The target is a DUF3868 domain-containing protein from Alloprevotella.

Target sequence: MTHINIRYILPLFCWFLFTTMAAEKAPETFIRTQSEPKELVTGQKILISIYLYTTQDVERVRQAGPELTLKGYNIERLTGGKVYYINRTQENGKLYNVFLLDQYAFLPERPNKVLIPPMKYTISVRKYEREADPFEEFFGYERPYKEQTMTLSSEKLTLTVHEKPQRTTIEMQKSGNVI

Starting minibinder sequence: MDLETFLRNARLRRKGARQAVQRLAEQLKSGELSPAEVMAKLDEIAEIVKQFDQSTDEEEKKRLIRELQELASQ

Modelled complex:
Amino acid sequence: MTHINIRYILPLFCWFLFTTMAAEKAPETFIRTQSEPKELVTGQKILISIYLYTTQDVERVRQAGPELTLKGYNIERLTGGKVYYINRTQENGKLYNVFLLDQYAFLPERPNKVLIPPMKYTISVRKYEREADPFEEFFGYERPYKEQTMTLSSEKLTLTVHEKPQRTTIEMQKSGNVI
Amino acid sequence: MDLETFLRNARLRRKGARQAVQRLAEQLKSGELSPAEVMAKLDEIAEIVKQFDQSTDEEEKKRLIRELQELASQ
Repeated sequence: MTHINIRYILPLFCWFLFTTMAAEKAPETFIRTQSEPKELVTGQKILISIYLYTTQDVERVRQAGPELTLKGYNIERLTGGKVYYINRTQENGKLYNVFLLDQYAFLPERPNKVLIPPMKYTISVRKYEREADPFEEFFGYERPYKEQTMTLSSEKLTLTVHEKPQRTTIEMQKSGNVI
Repeated sequence: MDLETFLRNARLRRKGARQAVQRLAEQLKSGELSPAEVMAKLDEIAEIVKQFDQSTDEEEKKRLIRELQELASQ
């Protein structure tokens, strides 16, 4: 009965097609910018982190422009211009190494909209002349390769900083409640 | 870890695995190891490489590199 019911076959087939297409479309290398925390308020330090995700063998990373500066803010560069390996993660059917390219911190003292401009990086990767066979990949035999350089840019990011909630009528209510 | 250390460790792991496999080939050719013993040690190398590739810890990666070097020096 259930094994020949065609209505269960069709959804499984669609799911398979969707998953396969997503994996083929996923980029080999990209940049992601994160701001922390998710809710931005005055008096709380904000972190801006720029990550590189790549399936490729990275040889070099250089910043292709000046450090982040924000008019009216004192920006601290937490990485000191160094690039760090963070972890390995799977997204959209691809296994990425993740590197921290840059990290900045600042402390907003007023409500504002803060624009983080695109940040540019030059990434050099290995471009192999052929795919490795399983033996070469497993035992680490090195194939001939050339360095290929790409320039990547983070997306523009607009941060909306809200005023920190004030101490409120709750304290007045507590004070009005007699001992 | 910084990028330079990440790249150096990757190179050392590749070299260590190659050297360990080369040593096993010598031991098989000389008759020091049987084919079954070689296969068991290849499985050991495979597990070390797998653990290295999954690790995000610098000290663990250094330990795994030393294990490959020890296998290569047997």

All structures and changes in binding described here are computed predictions, and none has been measured.

## Variant 1: R13H + K61L

What does R13H + K61L do to the starting binder, the first baseline?

Predicted affinity is far lower. In the baseline, binder R13 grazes target E137, F138 and G140, and binder K61 grazes target Y85. The variant cannot be placed reliably on the target. Losing two positive charges, one near a target glutamate, may matter, but such faint contacts hardly explain so large a drop.

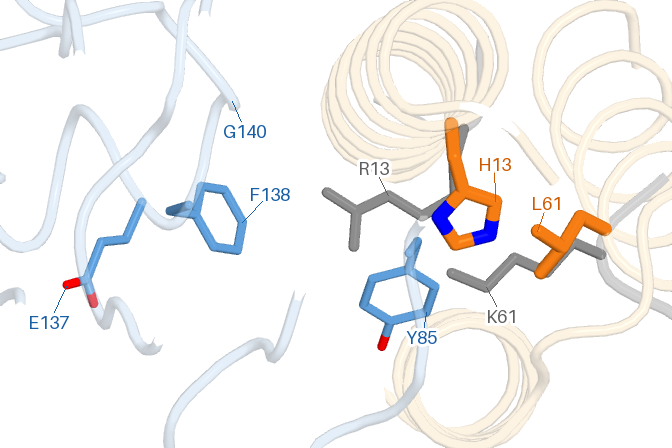
R13H + K61L, with old side chains in gray, new ones in orange, and target Y85, E137, F138 and G140 in blue. Throughout, dashed lines are the polar contacts of just the one model drawn; the text follows the consensus of the predictions, so the two can differ.

## Variant 2: R66K + E67Q

How does R66K + E67Q, in helix 3, compare with the baseline?

Predicted affinity is essentially unchanged. One swap keeps a positive charge and the other removes a negative one, but neither position holds a lasting contact with the target before or after. Neither swap is kept.

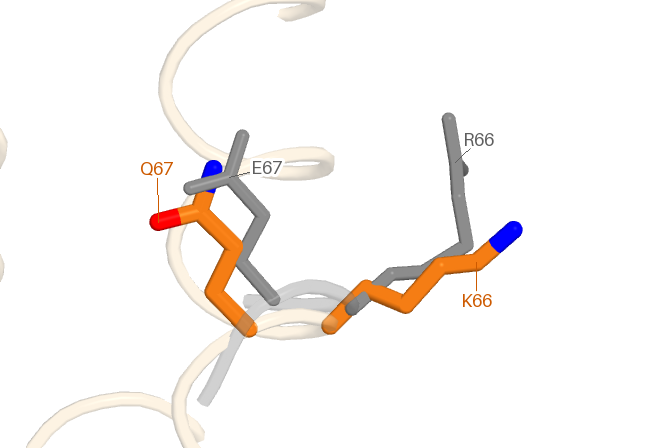
R66K + E67Q, with no target residue near enough to be drawn.

## Variant 3: D2M + A46I

What follows from adding hydrophobic side chains with D2M + A46I?

The predicted effect is neutral. Binder D2 rests against target Y84, and methionine also reaches target K82. In helix 2, A46 meets target F138, and isoleucine adds target F139, while binder K50 settles against F138. The extra contacts bring no net benefit, so the baseline stands.

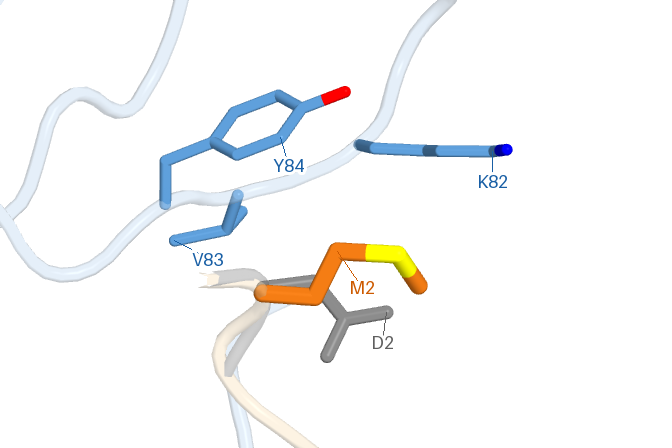
D2M beside target K82, V83 and Y84.

## Variant 4: Q22D + D43M

Q22D + D43M adds an acid to helix 1 and removes one from helix 2. What is the result?

Predicted affinity is higher, and this variant becomes the baseline. Neither original residue engages the target consistently. Now binder D22 lies against target Y141 and hydrogen-bonds to it, a role suited to a carboxylate, while the nonpolar binder M43 meets target F13. Either new contact could account for the gain.

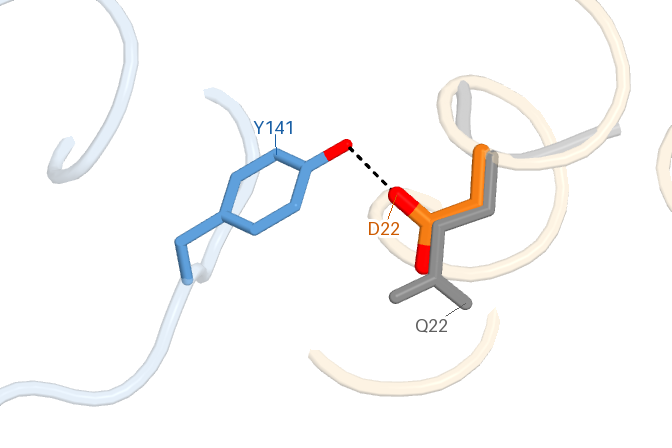
Q22D beside target Y141, with the old binder overlaid on the new pose.

## Variant 5: M1L + I45W

How does the baseline respond to M1L + I45W?

The predicted effect is strongly negative. Binder M1 lies against target Y85, their backbones hydrogen-bonded, and binder I45 contacts target F139. No dependable complex emerges after the swaps. Leucine could in principle keep the backbone bond, so crowding by tryptophan is a plausible cause, though the two swaps are not separated.

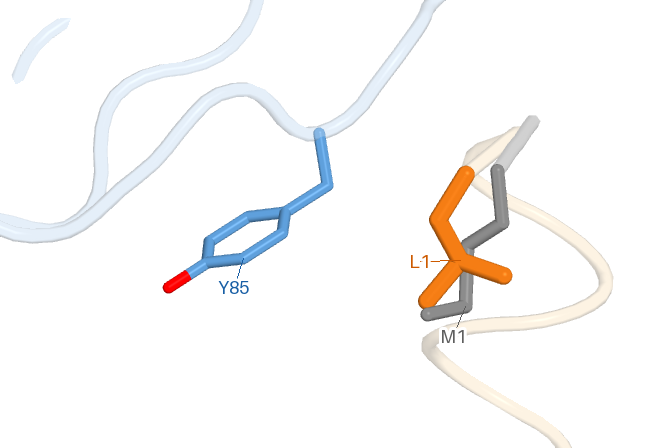
M1L beside target Y85.

## Variant 6: A17P + K50Q

What happens with A17P + K50Q, in helices 1 and 2?

The pair is expected to enhance affinity greatly, and both swaps join the baseline. Locally, little changes: proline meets target F139 as alanine does, and glutamine, like lysine, only skims target F138. Elsewhere, binder R14 gains a salt bridge with target E142 and binder R18 reaches target G140, while binder T56 leaves target N87. Proline often disrupts helices, but here it may adjust helix 1 to fit the target loop. A contribution from K50Q cannot be excluded.

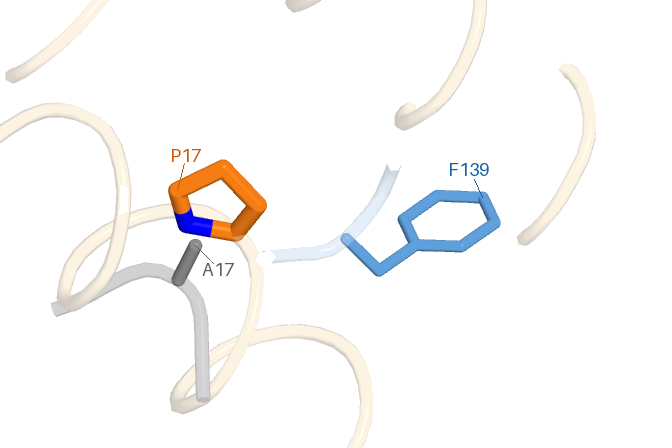
A17P beside target F139.

## Variant 7: R14F + V49F

What do the two phenylalanines of R14F + V49F do?

They are expected to reduce affinity sharply. In the baseline, binder R14 contacts target G140 and pairs with target E142, while binder V49 sits against target F138. The variant has no convincing bound arrangement. Phenylalanine cannot form the salt bridge and may be too large to replace valine, so either swap could be responsible.

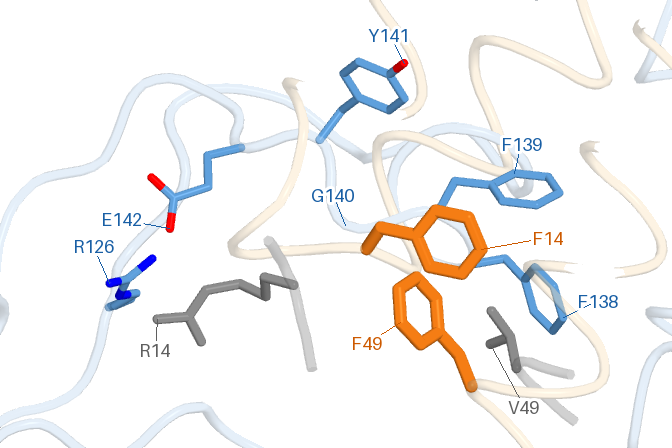
R14F + V49F overlaid on the baseline pose, with target R126 and F138 through E142.

## Variant 8: K29R + V49W

Where does K29R + V49W stand relative to the baseline?

Its predicted affinity is much lower. Binder K29 has no stable target partner, whereas V49 touches target F138, and the variant's placement is uncertain. Both aromatic replacements of V49 accompany large losses, suggesting limited room beside F138, although each comes with a second swap.

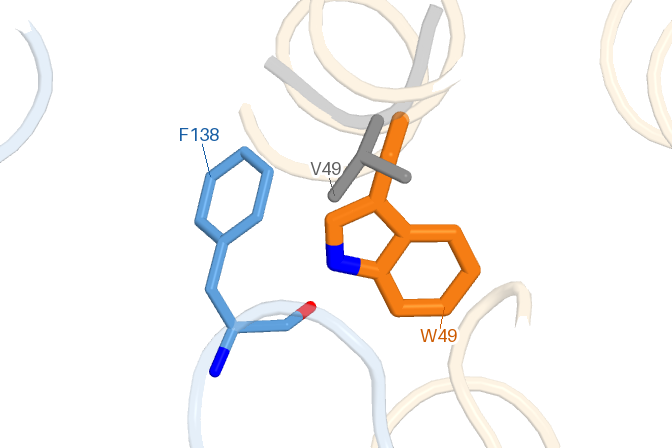
V49W overlaid on the baseline pose, beside target F138.

## Variant 9: R14S + K29R

What is the effect of R14S + K29R, both in helix 1?

The predicted effect is negative, and large. Serine keeps the contact with target G140 and hydrogen-bonds to its backbone, but the salt bridge to target E142 is gone. Binder R18 also loses its contact with target G140 and a backbone hydrogen bond to target Y141. Binder position 29 remains unengaged, so R14S is the likelier cause. Arginine's reach to E142 seems to outweigh any repulsion from nearby target R126.

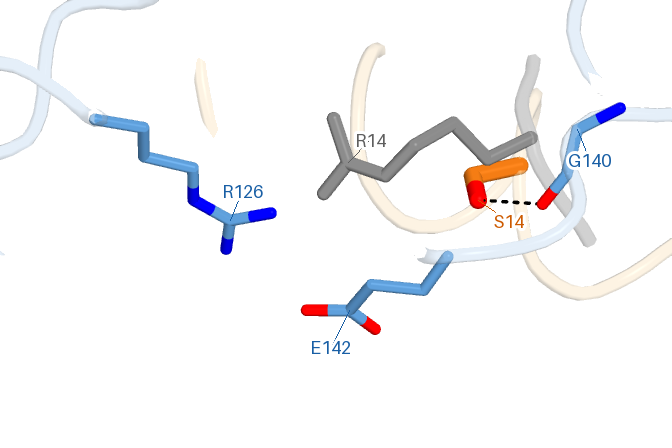
R14S with target R126, G140 and E142.

## Variant 10: A25G + L42V

A25G + L42V trims a carbon from each of two residues. How does it fare?

Predicted affinity falls far below the baseline. With either residue, binder position 25 has no regular target contact and position 42 only brushes target F139. Yet the binder shifts: its R14 loses the salt bridge to target E142 and its R18 loses a backbone hydrogen bond with F139, while its R13 gains a bond to that residue's backbone. Glycine and valine both favor helices less than the residues they replace, so the fold supporting the interface may loosen.

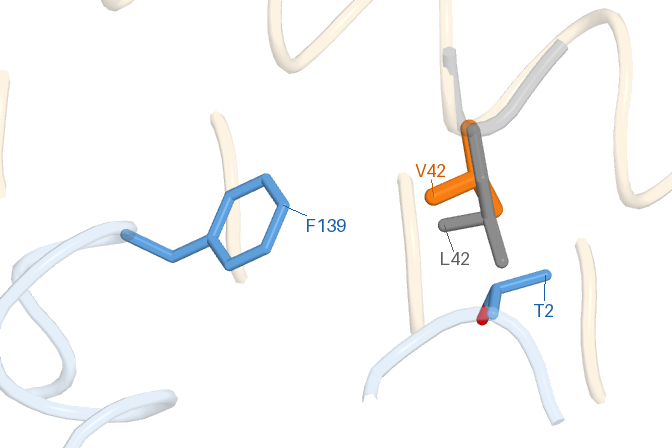
L42V with target T2 and F139, the old binder overlaid on the new pose.

## Variant 11: L3F + F6I

What comes of L3F + F6I, which keeps both positions hydrophobic?

This variant is expected to reduce affinity severely. Binder L3 nestles among target V61, V83 and F99 and shares a backbone hydrogen bond with V83, while binder F6 lies against target Y85 and F99. After the swaps, no binding mode is well defined. This patch probably needs particular shapes as well as nonpolar character.

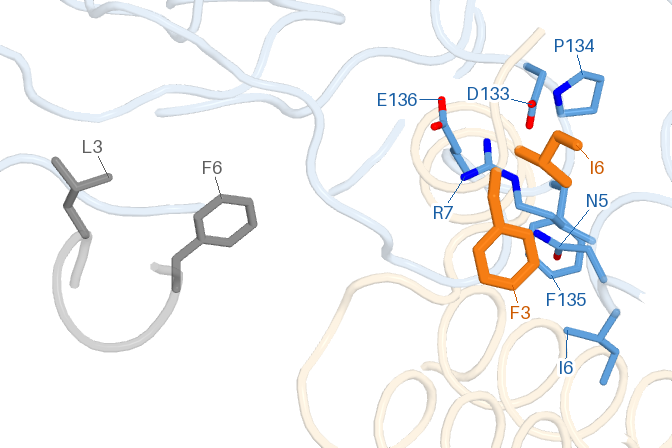
L3F + F6I overlaid on the baseline pose, with target N5 through R7 and D133 through E136.

## Variant 12: D2S + D22L

How does replacing two aspartates through D2S + D22L play out?

Predicted affinity is far lower. Baseline D2 touches target Y84 and D22 hydrogen-bonds to target Y141, whereas the variant yields no trustworthy complex. Leucine's side chain cannot hydrogen-bond, and position 2 accepts methionine in variant 3, so suspicion falls on D22L, without proof.

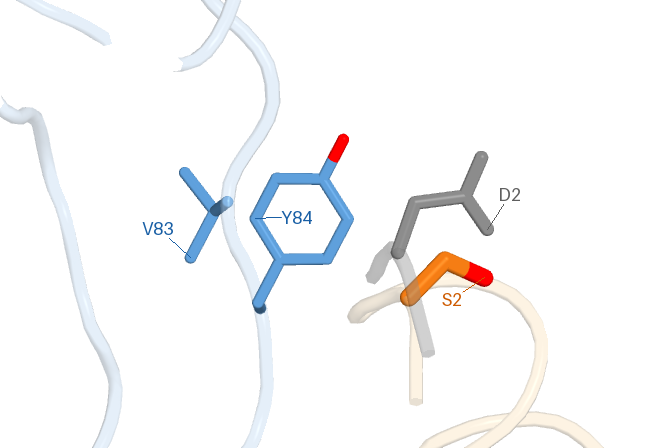
D2S beside target V83 and Y84.

## Variant 13: M1Y + V21W

What do the aromatic rings of M1Y + V21W bring?

Their predicted effect is heavily negative. Tyrosine preserves methionine's contact and backbone bond with target Y85. Binder V21 fits among target F135, F139 and Y141, but tryptophan retains only F139. The binder moves, gaining contacts with target R88 through its F52, S55 and T56, while its L3, R13 and R14 lose links to target V61, F138 and G140, respectively. The large ring probably cannot fit where valine does.

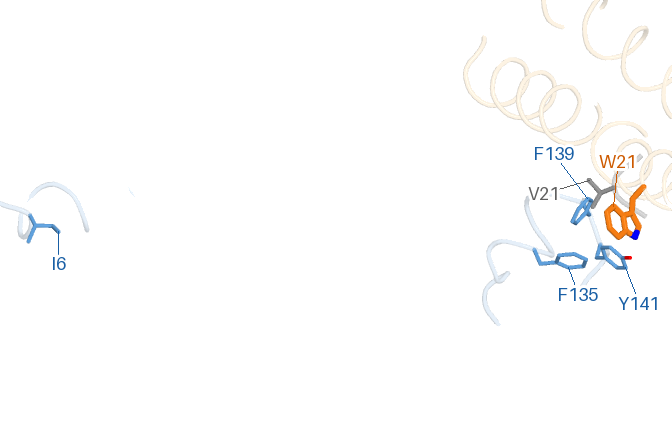
V21W with target I6, F135, F139 and Y141.

## Variant 14: R14K + R18E

R14K + R18E keeps one charge and reverses another. What is the outcome?

A steep reduction in affinity is expected. Baseline R14 pairs with target E142, and R18 runs along target F139, G140 and Y141, making backbone hydrogen bonds. The variant finds no reliable position. Glutamate may be repelled by E142, and the shorter lysine may not reproduce arginine's salt bridge, but the two effects cannot be told apart.

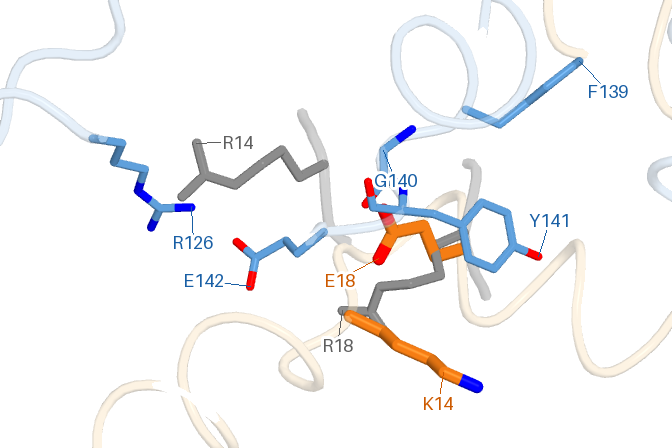
R14K + R18E overlaid on the baseline pose, with target R126 and F139 through E142.

## Variant 15: F6W + L24V

How does helix 1 take to F6W + L24V?

Predicted affinity ends up much lower. Tryptophan meets target Y85 and F99 just as phenylalanine does, and binder position 24 has no persistent target contact in either form. The losses lie elsewhere: binder M1 no longer rests against target Y85, binder V21 leaves target F135, and binder R18 loses a backbone hydrogen bond to target Y141. Either the larger ring or valine's poorer helix support may unsettle the fit.

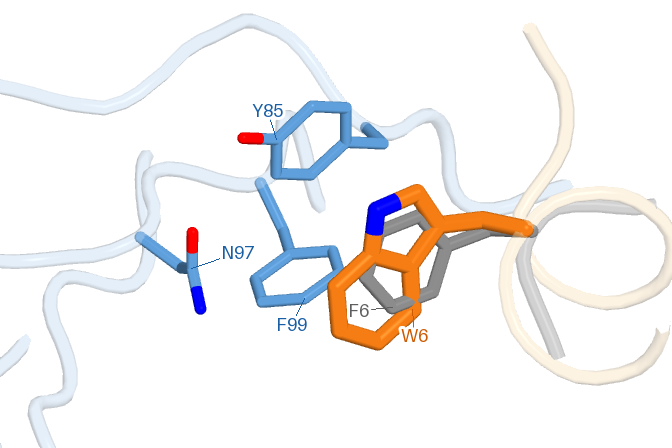
F6W with target Y85, N97 and F99.

## Variant 16: L7N + L28R

What happens when L7N + L28R replaces two leucines with polar residues?

The predicted effect is strongly negative. Binder L7 makes only glancing contact with target V58 and E59, and binder L28 has no steady partner there, yet the variant cannot be positioned with confidence. The contacts do not explain this, though the leucines may support the binder's own fold.

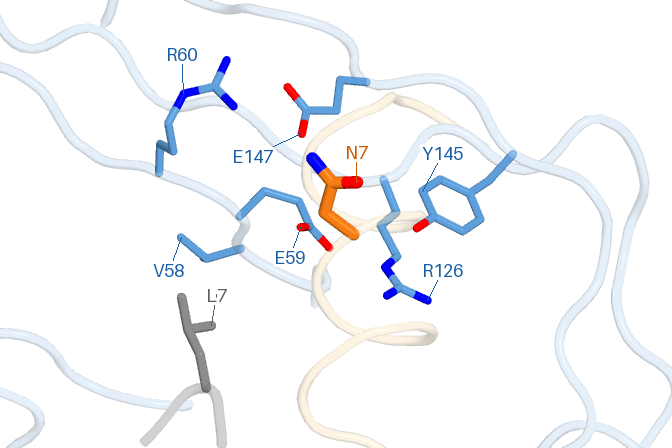
L7N overlaid on the baseline pose, with target V58, E59, R60, R126, Y145 and E147.

## What the target wants

The best design is variant 6, which carries A17P + Q22D + D43M + K50Q and has far higher predicted affinity than the start.

Final sequence: MDLETFLRNARLRRKGPRQAVDRLAEQLKSGELSPAEVMAKLMEIAEIVQQFDQSTDEEEKKRLIRELQELASQ

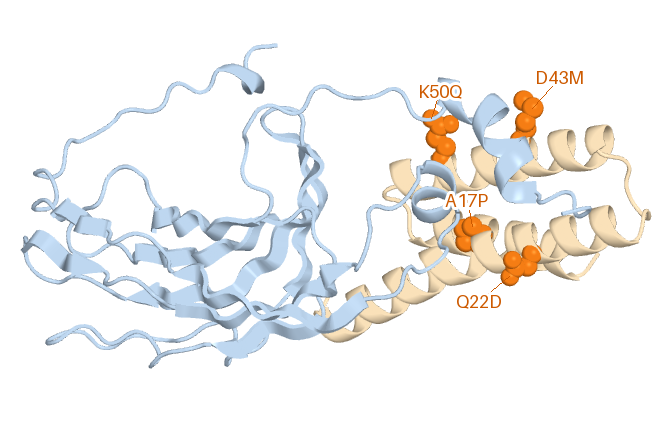
The final complex, with the target in pale blue, the binder in pale orange and side chains that differ from the start as orange spheres.

The predictions favor a binder that covers two largely hydrophobic patches. At the first, binder M1 and L3 form backbone hydrogen bonds with target Y85 and V83, while binder L3 and F6 together cover target V61, V83, Y85 and F99. Leucine and phenylalanine are the favored pair among those tried, and binder position 2 appears more permissive.

At the second, target F135, F138, F139 and Y141 appear to prefer modest nonpolar side chains, supplied by binder P17, V21, I45, A46 and V49. Polar contacts border this patch: binder R13 bonds to the backbone of target F138, R14 pairs with target E142, R18 follows target F139 to Y141, and D22 hydrogen-bonds to target Y141. Binder M43 and Q50 are carried along without a clear role in the final interface.

The predictions argue against aromatic bulk at binder positions 21, 45 and 49, against replacing the three interface arginines or D22, and against shrinking or making polar the residues that may support the helices. Because all swaps come in pairs, each of these single-position preferences is an inference.